A methionine on a strand of the target, a bacterial limonene-1,2-epoxide hydrolase domain-containing protein, marks the site where all three CDR loops of a 121-residue nanobody converge. All structures and effects on binding described here are computed predictions, not laboratory measurements.

Target sequence: MTPLETVNAFIQALENRNVDAAVALVSDNCEYDNVPMGKVFGPEAISTMLKPMIEGCSEVAWPVHREAATGNYVFNERTDKFHMPFGWLEIPVTGVWEVIDGKITLWRDYFDMQTYLKQLPSA

Starting binder: EVQLVESGGGLVKPGGSLRLSCAASGFTISSYYMAWFRQAPGKEREFVSAIALNGGTYYVDSVKGRFTISRDNAKNSLYLQMNSLRAEDTAVYYCAAGRGFFLTADNLIYWGQGTLVTVSS

Modelled complex:
Amino acid sequence: MTPLETVNAFIQALENRNVDAAVALVSDNCEYDNVPMGKVFGPEAISTMLKPMIEGCSEVAWPVHREAATGNYVFNERTDKFHMPFGWLEIPVTGVWEVIDGKITLWRDYFDMQTYLKQLPSA
Amino acid sequence: EVQLVESGGGLVKPGGSLRLSCAASGFTISSYYMAWFRQAPGKEREFVSAIALNGGTYYVDSVKGRFTISRDNAKNSLYLQMNSLRAEDTAVYYCAAGRGFFLTADNLIYWGQGTLVTVSS
């Protein structure tokens, strides 16, 4: 798979709510960087972070609006949508990815934290 | 066993200040997303503030500029400095911890028992 195909397969796995399939595409030391929130490393830590998010919602849709690839790097602009019990949560995200030997070694997401926080329920 | 123990609540007049503390045991707070929630009588528990793994701090709009979240990793403790308190800040305040960055009640793993803050003229 090309780097672009690898990243889009990762996104598709999350849209299918299959975290195990998604983390099978990351390297042993993959950096997952939610820039406002900080970093975790490797498939186990990434799975621990993703499963509560993904398993807590009934739908995941991450439409990619724009994407580009050069060498091992992939860039995408997307909206990460999660259908939570309280309603839809929609986060505009720009992602920077690195893929080496068919594995994601970097997943860095830039987003506005306040945009996310304003959608949280008062519950 | 994991515990979060809040302290520092009390009765204060409008415009006053309080500092809440949350002592954590059984886990290392620097490895978790740490947050404060509050629950007013008859209302749902709501997000107040969080401190992220990278030290970034976030606030609900109604407390921004008045409340300051901080942590002391050496003491394994979380703090909320509350200034310019208002009647609408009256609530039970809870310390919470989670591994996912979604700061919803359903995604937080550990909760304290709460400390009551009453703002009354």
């Amino acid at each position: 798979m090309t780097p672009l195909e690898t990243v889009n397969a990762f996104i598709q796995a999350l849209e299918n709510r299959n975290v195990d399939a998604a983390v099978a595409l990351v390297s042993d030391n993959c950096e997952y960087d939610n820039v406002p929130m900080g970093k975790v490393f490797g498939p186990e830590a990434i799975s621990t972070m993703l499963k509560p998010m993904i398993e807590g919602c009934s739908e995941v849709a991450w439409p990619v609006h724009r994407e580009a690839a050069t060498g091992n790097y992939v860039f995408n602009e997307r909206t990460d949508k999660f259908h939570m019990p309280f309603g839809w949560l929609e986060i505009p995200v720009t992602g920077v990815w690195e893929v080496i030997d068919g594995k994601i070694t970097l997943w860095r997401d830039y987003f506005d934290m306040q945009t996310y926080l304003k959608q949280l329920p008062s519950a | 066993e994991v515990q979060l123990v809040e302290s520092g609540g009390g009765l204060v007049k409008p415009g006053g200040s309080l500092r809440l503390s949350c002592a954590a045991s059984g886990f290392t707070i620097s490895s978790y997303y740490m947050a404060w929630f509050r629950q007013a009588p008859g209302k749902e528990r709501e997000f107040v503030s969080a401190i992220a793994l990278n030290g970034g701090t976030y606030y609900v709009d109604s407390v921004k500029g008045r409340f300051t979240i901080s942590r002391d990793n050496a003491k394994n403790s979380l703090y909320l400095q509350m200034n310019s308190l208002r009647a609408e800040d009256t609530a039970v305040y809870y310390c919470a911890a989670g591994r996912g960055f979604f700061l919803t009640a359903d995604n937080l793993i550990y909760w304290g028992q709460g400390t009551l803050v009453t703002v009354s003229s």

Numbering is sequential along each chain, without an antibody scheme. That methionine, target M37, meets binder Y33 in CDR1, A52, L53, N54 and Y58 in CDR2, and F101 in CDR3. CDR3 also reaches a hydrophobic patch of target M53, F82, M84, L89 and Y116, while the framework lies against the target's C-terminal helix and tail. Each round applies substitutions to the running best, initially the starting binder.

## Round 1

Y33F+L53I+G56E+F101L alters all three loops. Binder Y33 rests on target M37 and M49, L53 shares a backbone hydrogen bond with M37, G56 has no steady partner, and F101 contacts target N34, M37, M53 and F111. The predicted effect is unfavorable for binding.

L101 keeps only target M37 and M53, F33 trades M49 for M113, and E56 grazes P36. The backbone bond passes from binder position 53 to N54. Thinner packing may contribute, but no substitution is isolated.

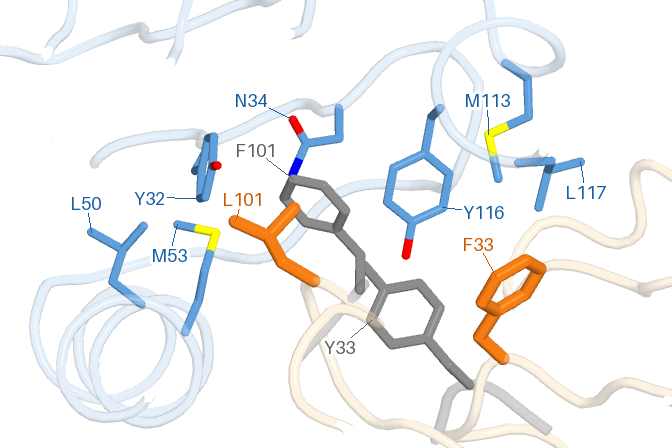
F101L and Y33F near target N34, M53 and M113, with old side chains gray, new ones orange and target residues blue. Here and below, any dashes link polar atoms that lie close in one sampled model; the description keeps to bonds found in a majority of the models.

## Round 2

Y58W replaces a CDR2 tyrosine that hydrogen-bonds to the target P36 backbone and lies against P36, M37, M113 and L117. In the model, it strongly disfavors binding.

W58 loses the hydrogen bond and the M37 contact, and binder N107 releases target P52 and M53. The larger ring probably cannot reproduce the placement of the tyrosine hydroxyl.

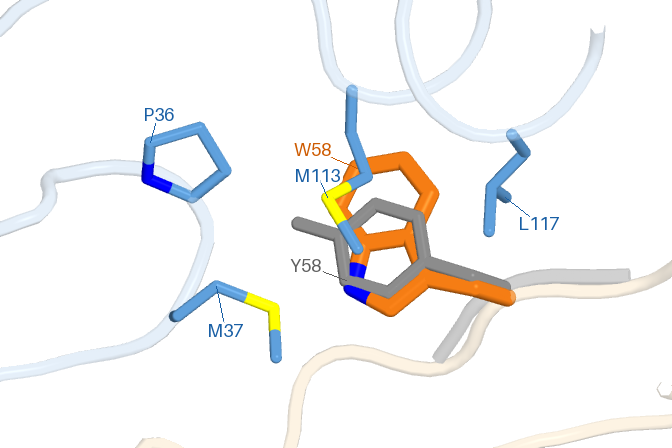
Y58W beside target P36, M37, M113 and L117.

## Round 3

A52I enlarges a CDR2 alanine that sits against target M37. The prediction is a probable large impairment.

The variant has no reliable placement on the target. Branched isoleucine likely crowds M37 where the two backbones pair.

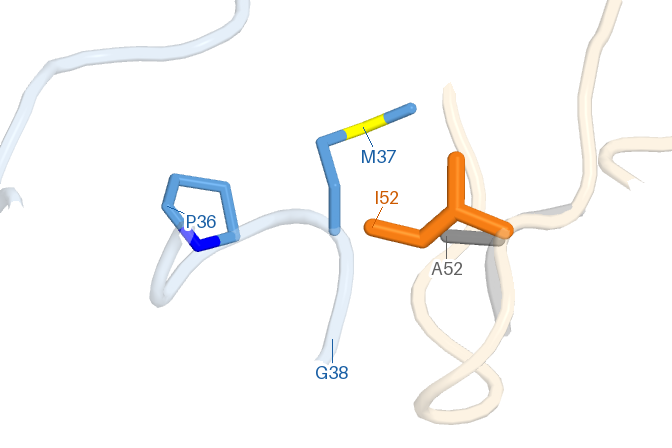
A52I laid onto the earlier design's pose, near target P36, M37 and G38.

## Round 4

D106I replaces a CDR3 aspartate that only brushes target P85. This binder is predicted to underperform the running best.

I106 finds no steady partner, binder N107 loses target P52 and M53, and binder Y58 loses M37. A hydrophobic side chain at this edge may unsettle the loop without becoming buried.

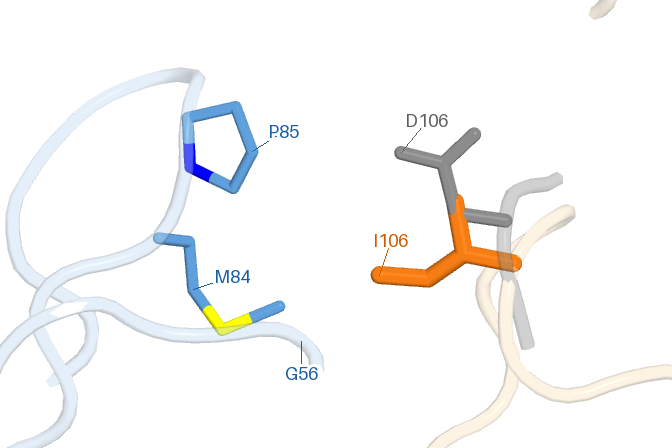
D106I near target G56, M84 and P85.

## Round 5

A52W puts tryptophan in place of the alanine touching target M37. The computed effect is highly unfavorable for binding.

No dependable complex emerges. Together with A52I, this suggests that position 52 has little room for bulk, whether aliphatic or aromatic.

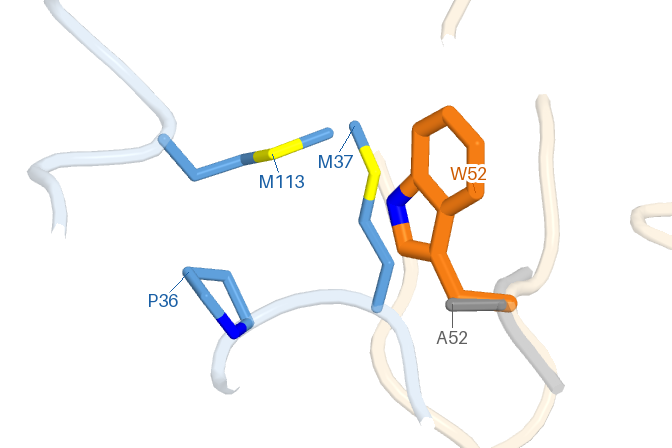
A52W near target P36, M37 and M113.

## Round 6

Y33E+N54R+D106N+N107D redistributes charge. Binder Y33 contacts target M37 and M49, while N54 bonds to the V35 backbone and touches M37 and G38. Binder D106 skims target P85, and N107 touches P52 and bonds to the M53 backbone. The combination is predicted to strongly disfavor binding.

The bound arrangement is too uncertain to assign contacts. Placing charges beside nonpolar M37 is one plausible cost.

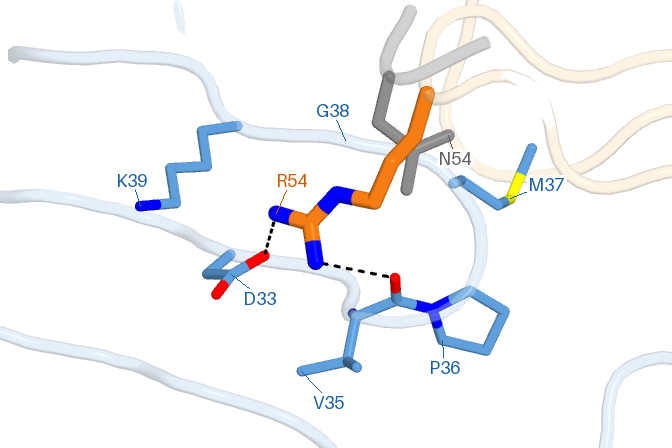
N54R near target V35, M37, G38 and K39.

## Round 7

Y33F+A52G+F101L+N107D trims three binder residues that contact target M37 and changes the asparagine bonded to the target M53 backbone. The model indicates a probable impairment.

F33 meets target M37 and M113, and L101 gains a backbone bond to Y116, but G52 only grazes M37. D107 loses its bond and scarcely reaches target P52. Aspartate lacks the amide donor of asparagine, which may explain part of the decline.

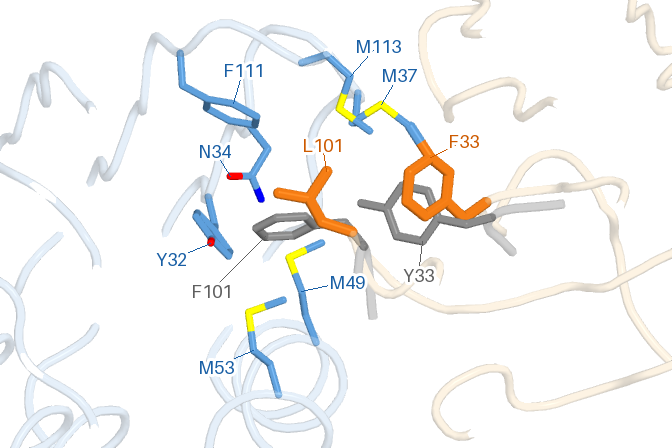
F101L and Y33F near target N34, M37, F111 and M113.

## Round 8

A52L+N54L+Y59W+L103F adds hydrophobic bulk. Binder A52 and N54 adjoin target M37, Y59 lightly touches Q114 and L117, and the L103 backbone bonds to Y116. This binder is expected to fall far behind the running best.

The model cannot place it reliably. Crowding at position 52 would fit rounds 3 and 5, although the other substitutions may contribute.

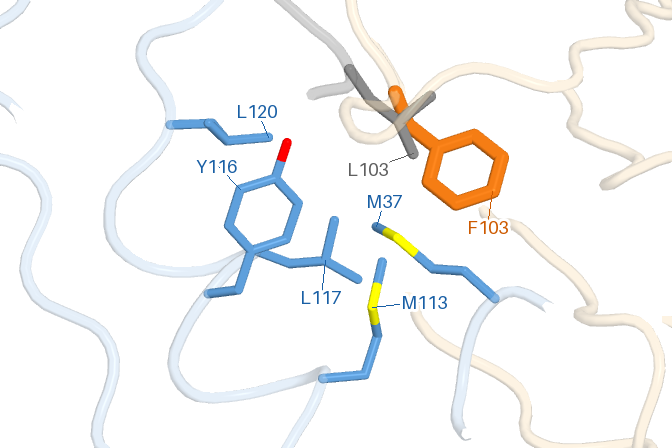
L103F near target M113, Y116, L117 and L120.

## Round 9

R99T shortens a CDR3 arginine lying against target T48. The predicted effect is roughly neutral for binding, and the starting binder remains the running best.

T99 still touches T48, so this contact appears to need neither a long side chain nor a positive charge.

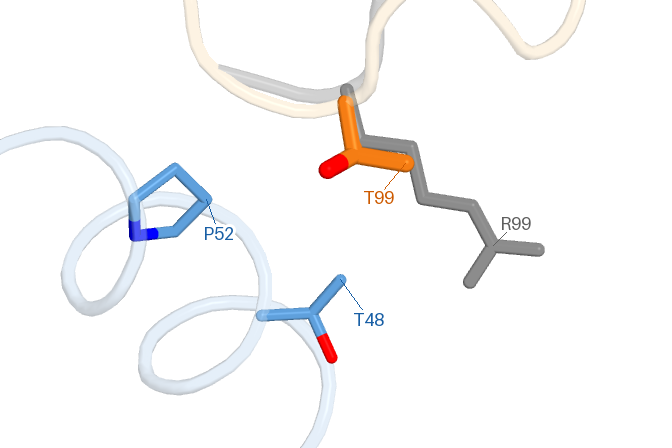
R99T beside target T48 and P52.

## Round 10

Y33F+L53I+F102P+T104S changes two neighbors of target M37, along with binder F102, which covers the hydrophobic patch, and T104, which touches target F86. The set strongly disfavors binding in the prediction.

P102 retains target M53 and Y116 but loses F82, M84 and L89, and S104 leaves F86. F33 keeps only M37, which I53 merely skims, and binder N107 disengages. Proline is probably too short for the patch, though its share of the loss is unknown.

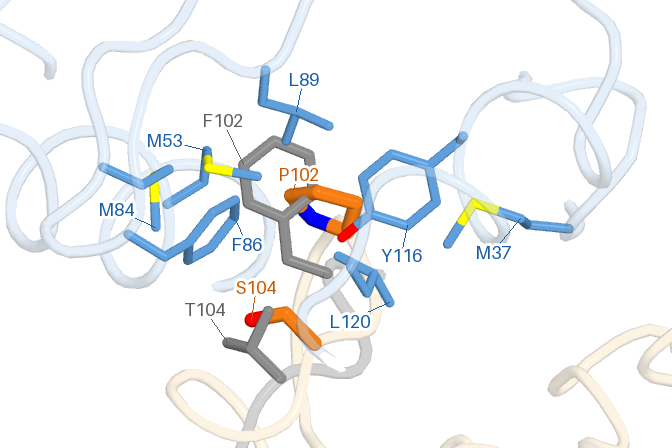
F102P and T104S near target M53, M84, F86, L89 and Y116.

## Round 11

Y33I replaces the CDR1 tyrosine resting on target M37 and M49. The prediction is a probable improvement, and this variant becomes the running best.

I33 contacts M37 alone, while binder N54 gains a backbone-to-backbone hydrogen bond with M37. A wholly nonpolar side chain may suit the methionine and let CDR2 settle against its strand.

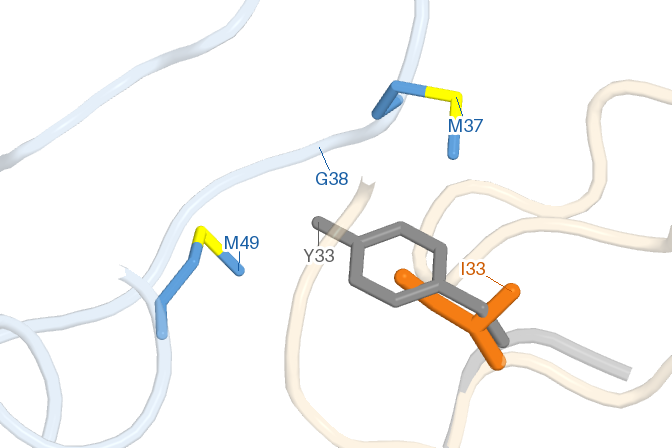
Y33I beside target M37, G38 and M49.

## Round 12

I33V+L53F+R99E+L103Y spans the three loops. Binder I33 touches target M37, L53 pairs with its backbone, R99 meets T48, and L103 both touches and bonds to Y116. This binder is predicted to underperform the running best by a wide margin.

V33 and E99 hardly reach their partners. F53 contacts target M37 and M49, and Y103 contacts M113 and L117, but both lose their backbone bonds. Binder F102 also leaves target F82 and M84. New contacts, including those from binder Y59 and T104, apparently cannot compensate.

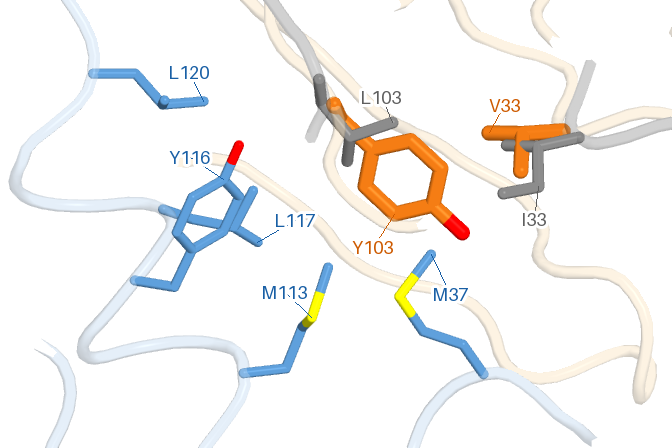
L103Y and I33V near target M37, M113, Y116 and L117.

## Round 13

L53V+F101L+F102I+N107W mainly reshapes CDR3. Binder L53 pairs with target M37, F101 now contacts N34, M37, M49 and M53, F102 covers the hydrophobic patch, and N107 engages P52 and M53. The modelled effect is very unfavorable for binding.

V53 keeps its bond, L101 and I102 bond through their backbones to target Y116, and W107 reaches target P52, G56 and M84. However, I102 misses F82, M84 and L89, and binder K64 and R99 lose target Q114 and T48, respectively. Poor coverage of the patch is again a possible cause.

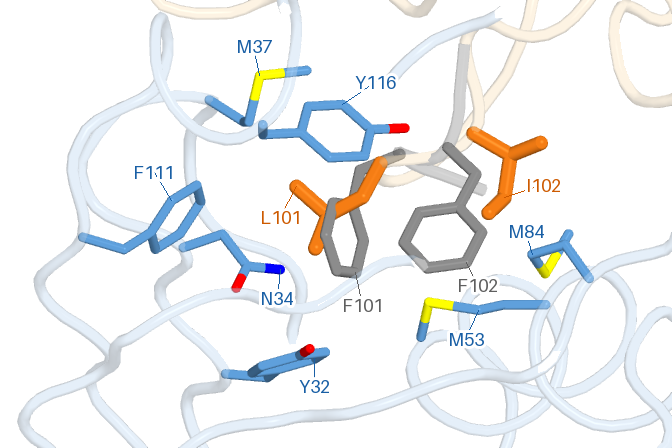
F101L and F102I near target N34, M37, M53 and Y116.

## Round 14

R99T+F101P+F102L+N107L lies wholly within CDR3. Binder R99 touches target T48, while F101, F102 and N107 surround target M53, with F102 extending across the patch. The combination is predicted to favor binding, and all four substitutions are carried forward.

T99 hydrogen-bonds to the target T48 backbone. P101 contacts target N34, M49 and M53 and bonds through its backbone to Y116. L102 holds target M53, F82, L89 and Y116, while L107 covers M53, G56 and M84. The leucines appear to share the patch, and proline may stiffen the loop, but no single substitution can be credited.

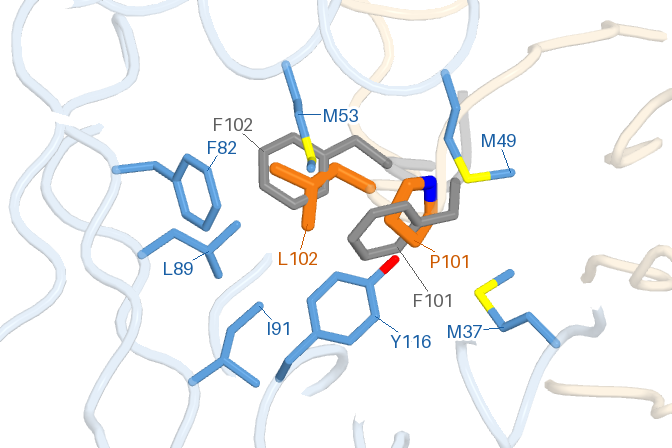
F101P and F102L near target M49, M53, F82, L89 and Y116.

## Round 15

T99N replaces the threonine that touches target T48 and bonds to its backbone. The computed result is a probable impairment.

N99 keeps the contact without the bond, and binder P101 loses target N34 and its bond to Y116. Threonine may help position this remodelled loop, even though it offers no advantage over arginine in the starting one.

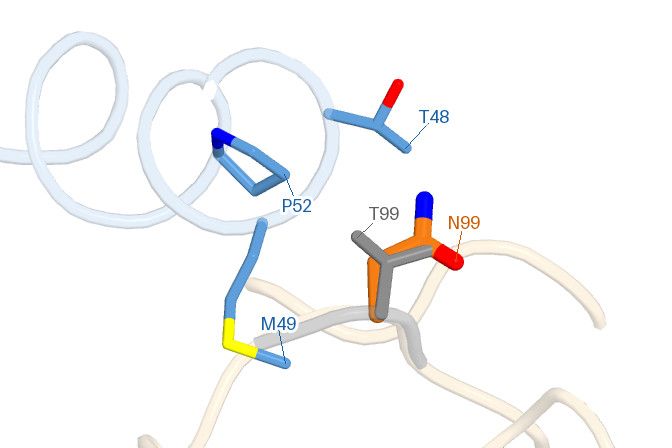
T99N beside target T48, M49 and P52.

## Round 16

N54I+Y59T+D106V introduces beta-branched residues. Binder N54 now bonds to the backbones of target V35, P36 and M37, the Y59 backbone bonds to Q114, and D106 rests on P85. This binder is expected to trail the running best badly.

No trustworthy bound structure results. Isoleucine cannot supply the side-chain hydrogen bonds of N54, a plausible cause that this combination does not isolate.

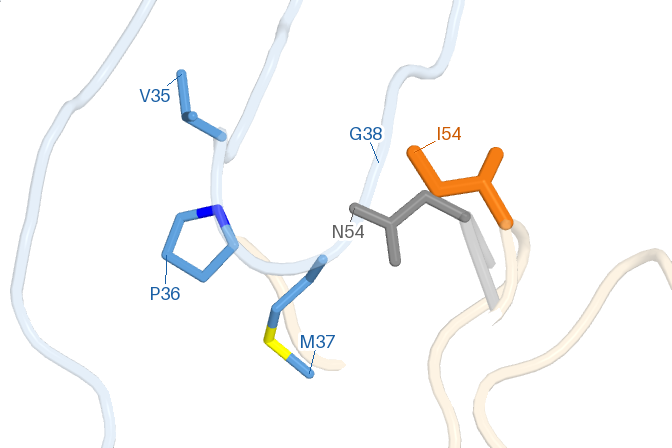
N54I laid onto the earlier design's pose, near target V35, P36, M37 and G38.

## Round 17

A52G+T104V+D106S changes the binder alanine against target M37, the threonine against F86 and L120, and the aspartate against P85. The predicted effect is favorable for binding, and the set joins the running best.

G52 only brushes M37, V104 keeps F86, and S106 has no steady partner. Binder Y58 gains target M37, and L103 gains L117. Glycine may let CDR2 sit closer, and valine may suit the aromatic F86. A52G also appears in the unfavorable round 7, so its own contribution is unresolved.

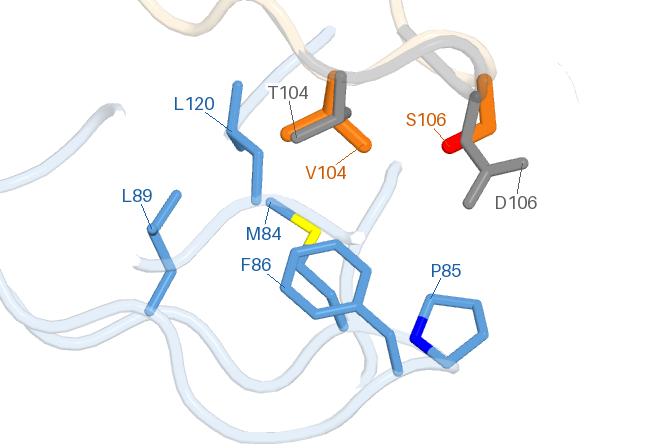
T104V and D106S near target P85, F86 and L120.

## Round 18

I33F puts an aromatic ring in place of the isoleucine touching target M37. Its modelled influence on binding is about neutral, so I33 stays.

F33 adds target M49 and binder P101 gains M37, while binder L53 and L103 lose target G38 and L117, respectively. These changes may cancel. Tolerance of phenylalanine suggests that the original tyrosine's drawback is its hydroxyl, although the backgrounds differ.

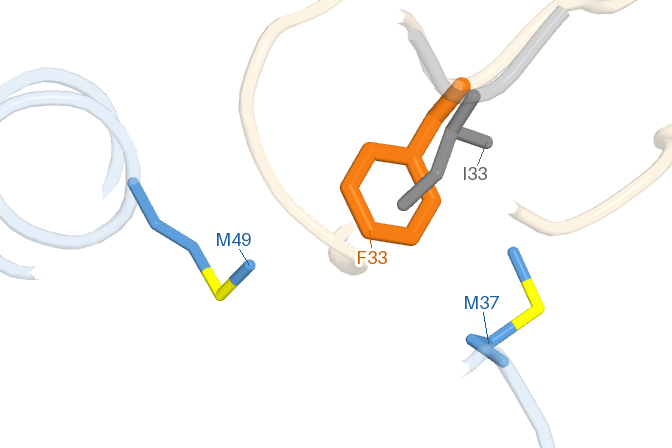
I33F beside target M37 and M49.

## Final design and target preferences

The best design, from round 17, carries Y33I+A52G+R99T+F101P+F102L+T104V+D106S+N107L. It is predicted to bind far better than the starting binder, with a confidently modelled interface.

Final sequence: EVQLVESGGGLVKPGGSLRLSCAASGFTISSYIMAWFRQAPGKEREFVSAIGLNGGTYYVDSVKGRFTISRDNAKNSLYLQMNSLRAEDTAVYYCAAGTGPLLVASLLIYWGQGTLVTVSS

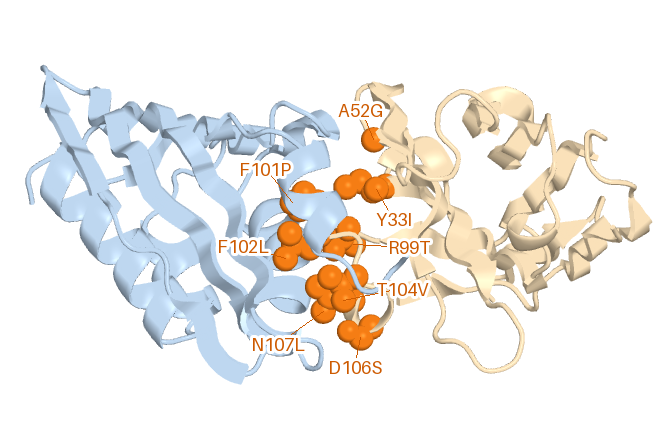
The final complex, with the target pale blue, the binder pale orange and side chains that differ from the start as orange spheres.

Around target M37, the predictions favor a nonpolar isoleucine or phenylalanine at binder position 33 and a very small residue at 52. They favor keeping L53, N54 and Y58, which hydrogen-bond to the target backbone from V35 to M37.

In CDR3, they favor threonine at 99 against target T48, with binder P101 and L103 presenting their backbones to target Y116. Leucines at 102 and 107 cover the hydrophobic patch, and valine at 104 meets target F86. Support for the new residues at 101, 102, 104 and 107 comes only from combinations. The framework, never varied, adds F47 against target L117 and L120, D61 and K64 bonded to Q114, and E46 at the target's tail.

The predictions disfavor bulk at binder position 52, tryptophan at 58, asparagine at 99 and isoleucine at 106. Less directly, they argue against charges beside target M37, replacing binder N54, and CDR3 changes that leave target F82, M84 and L89 uncovered.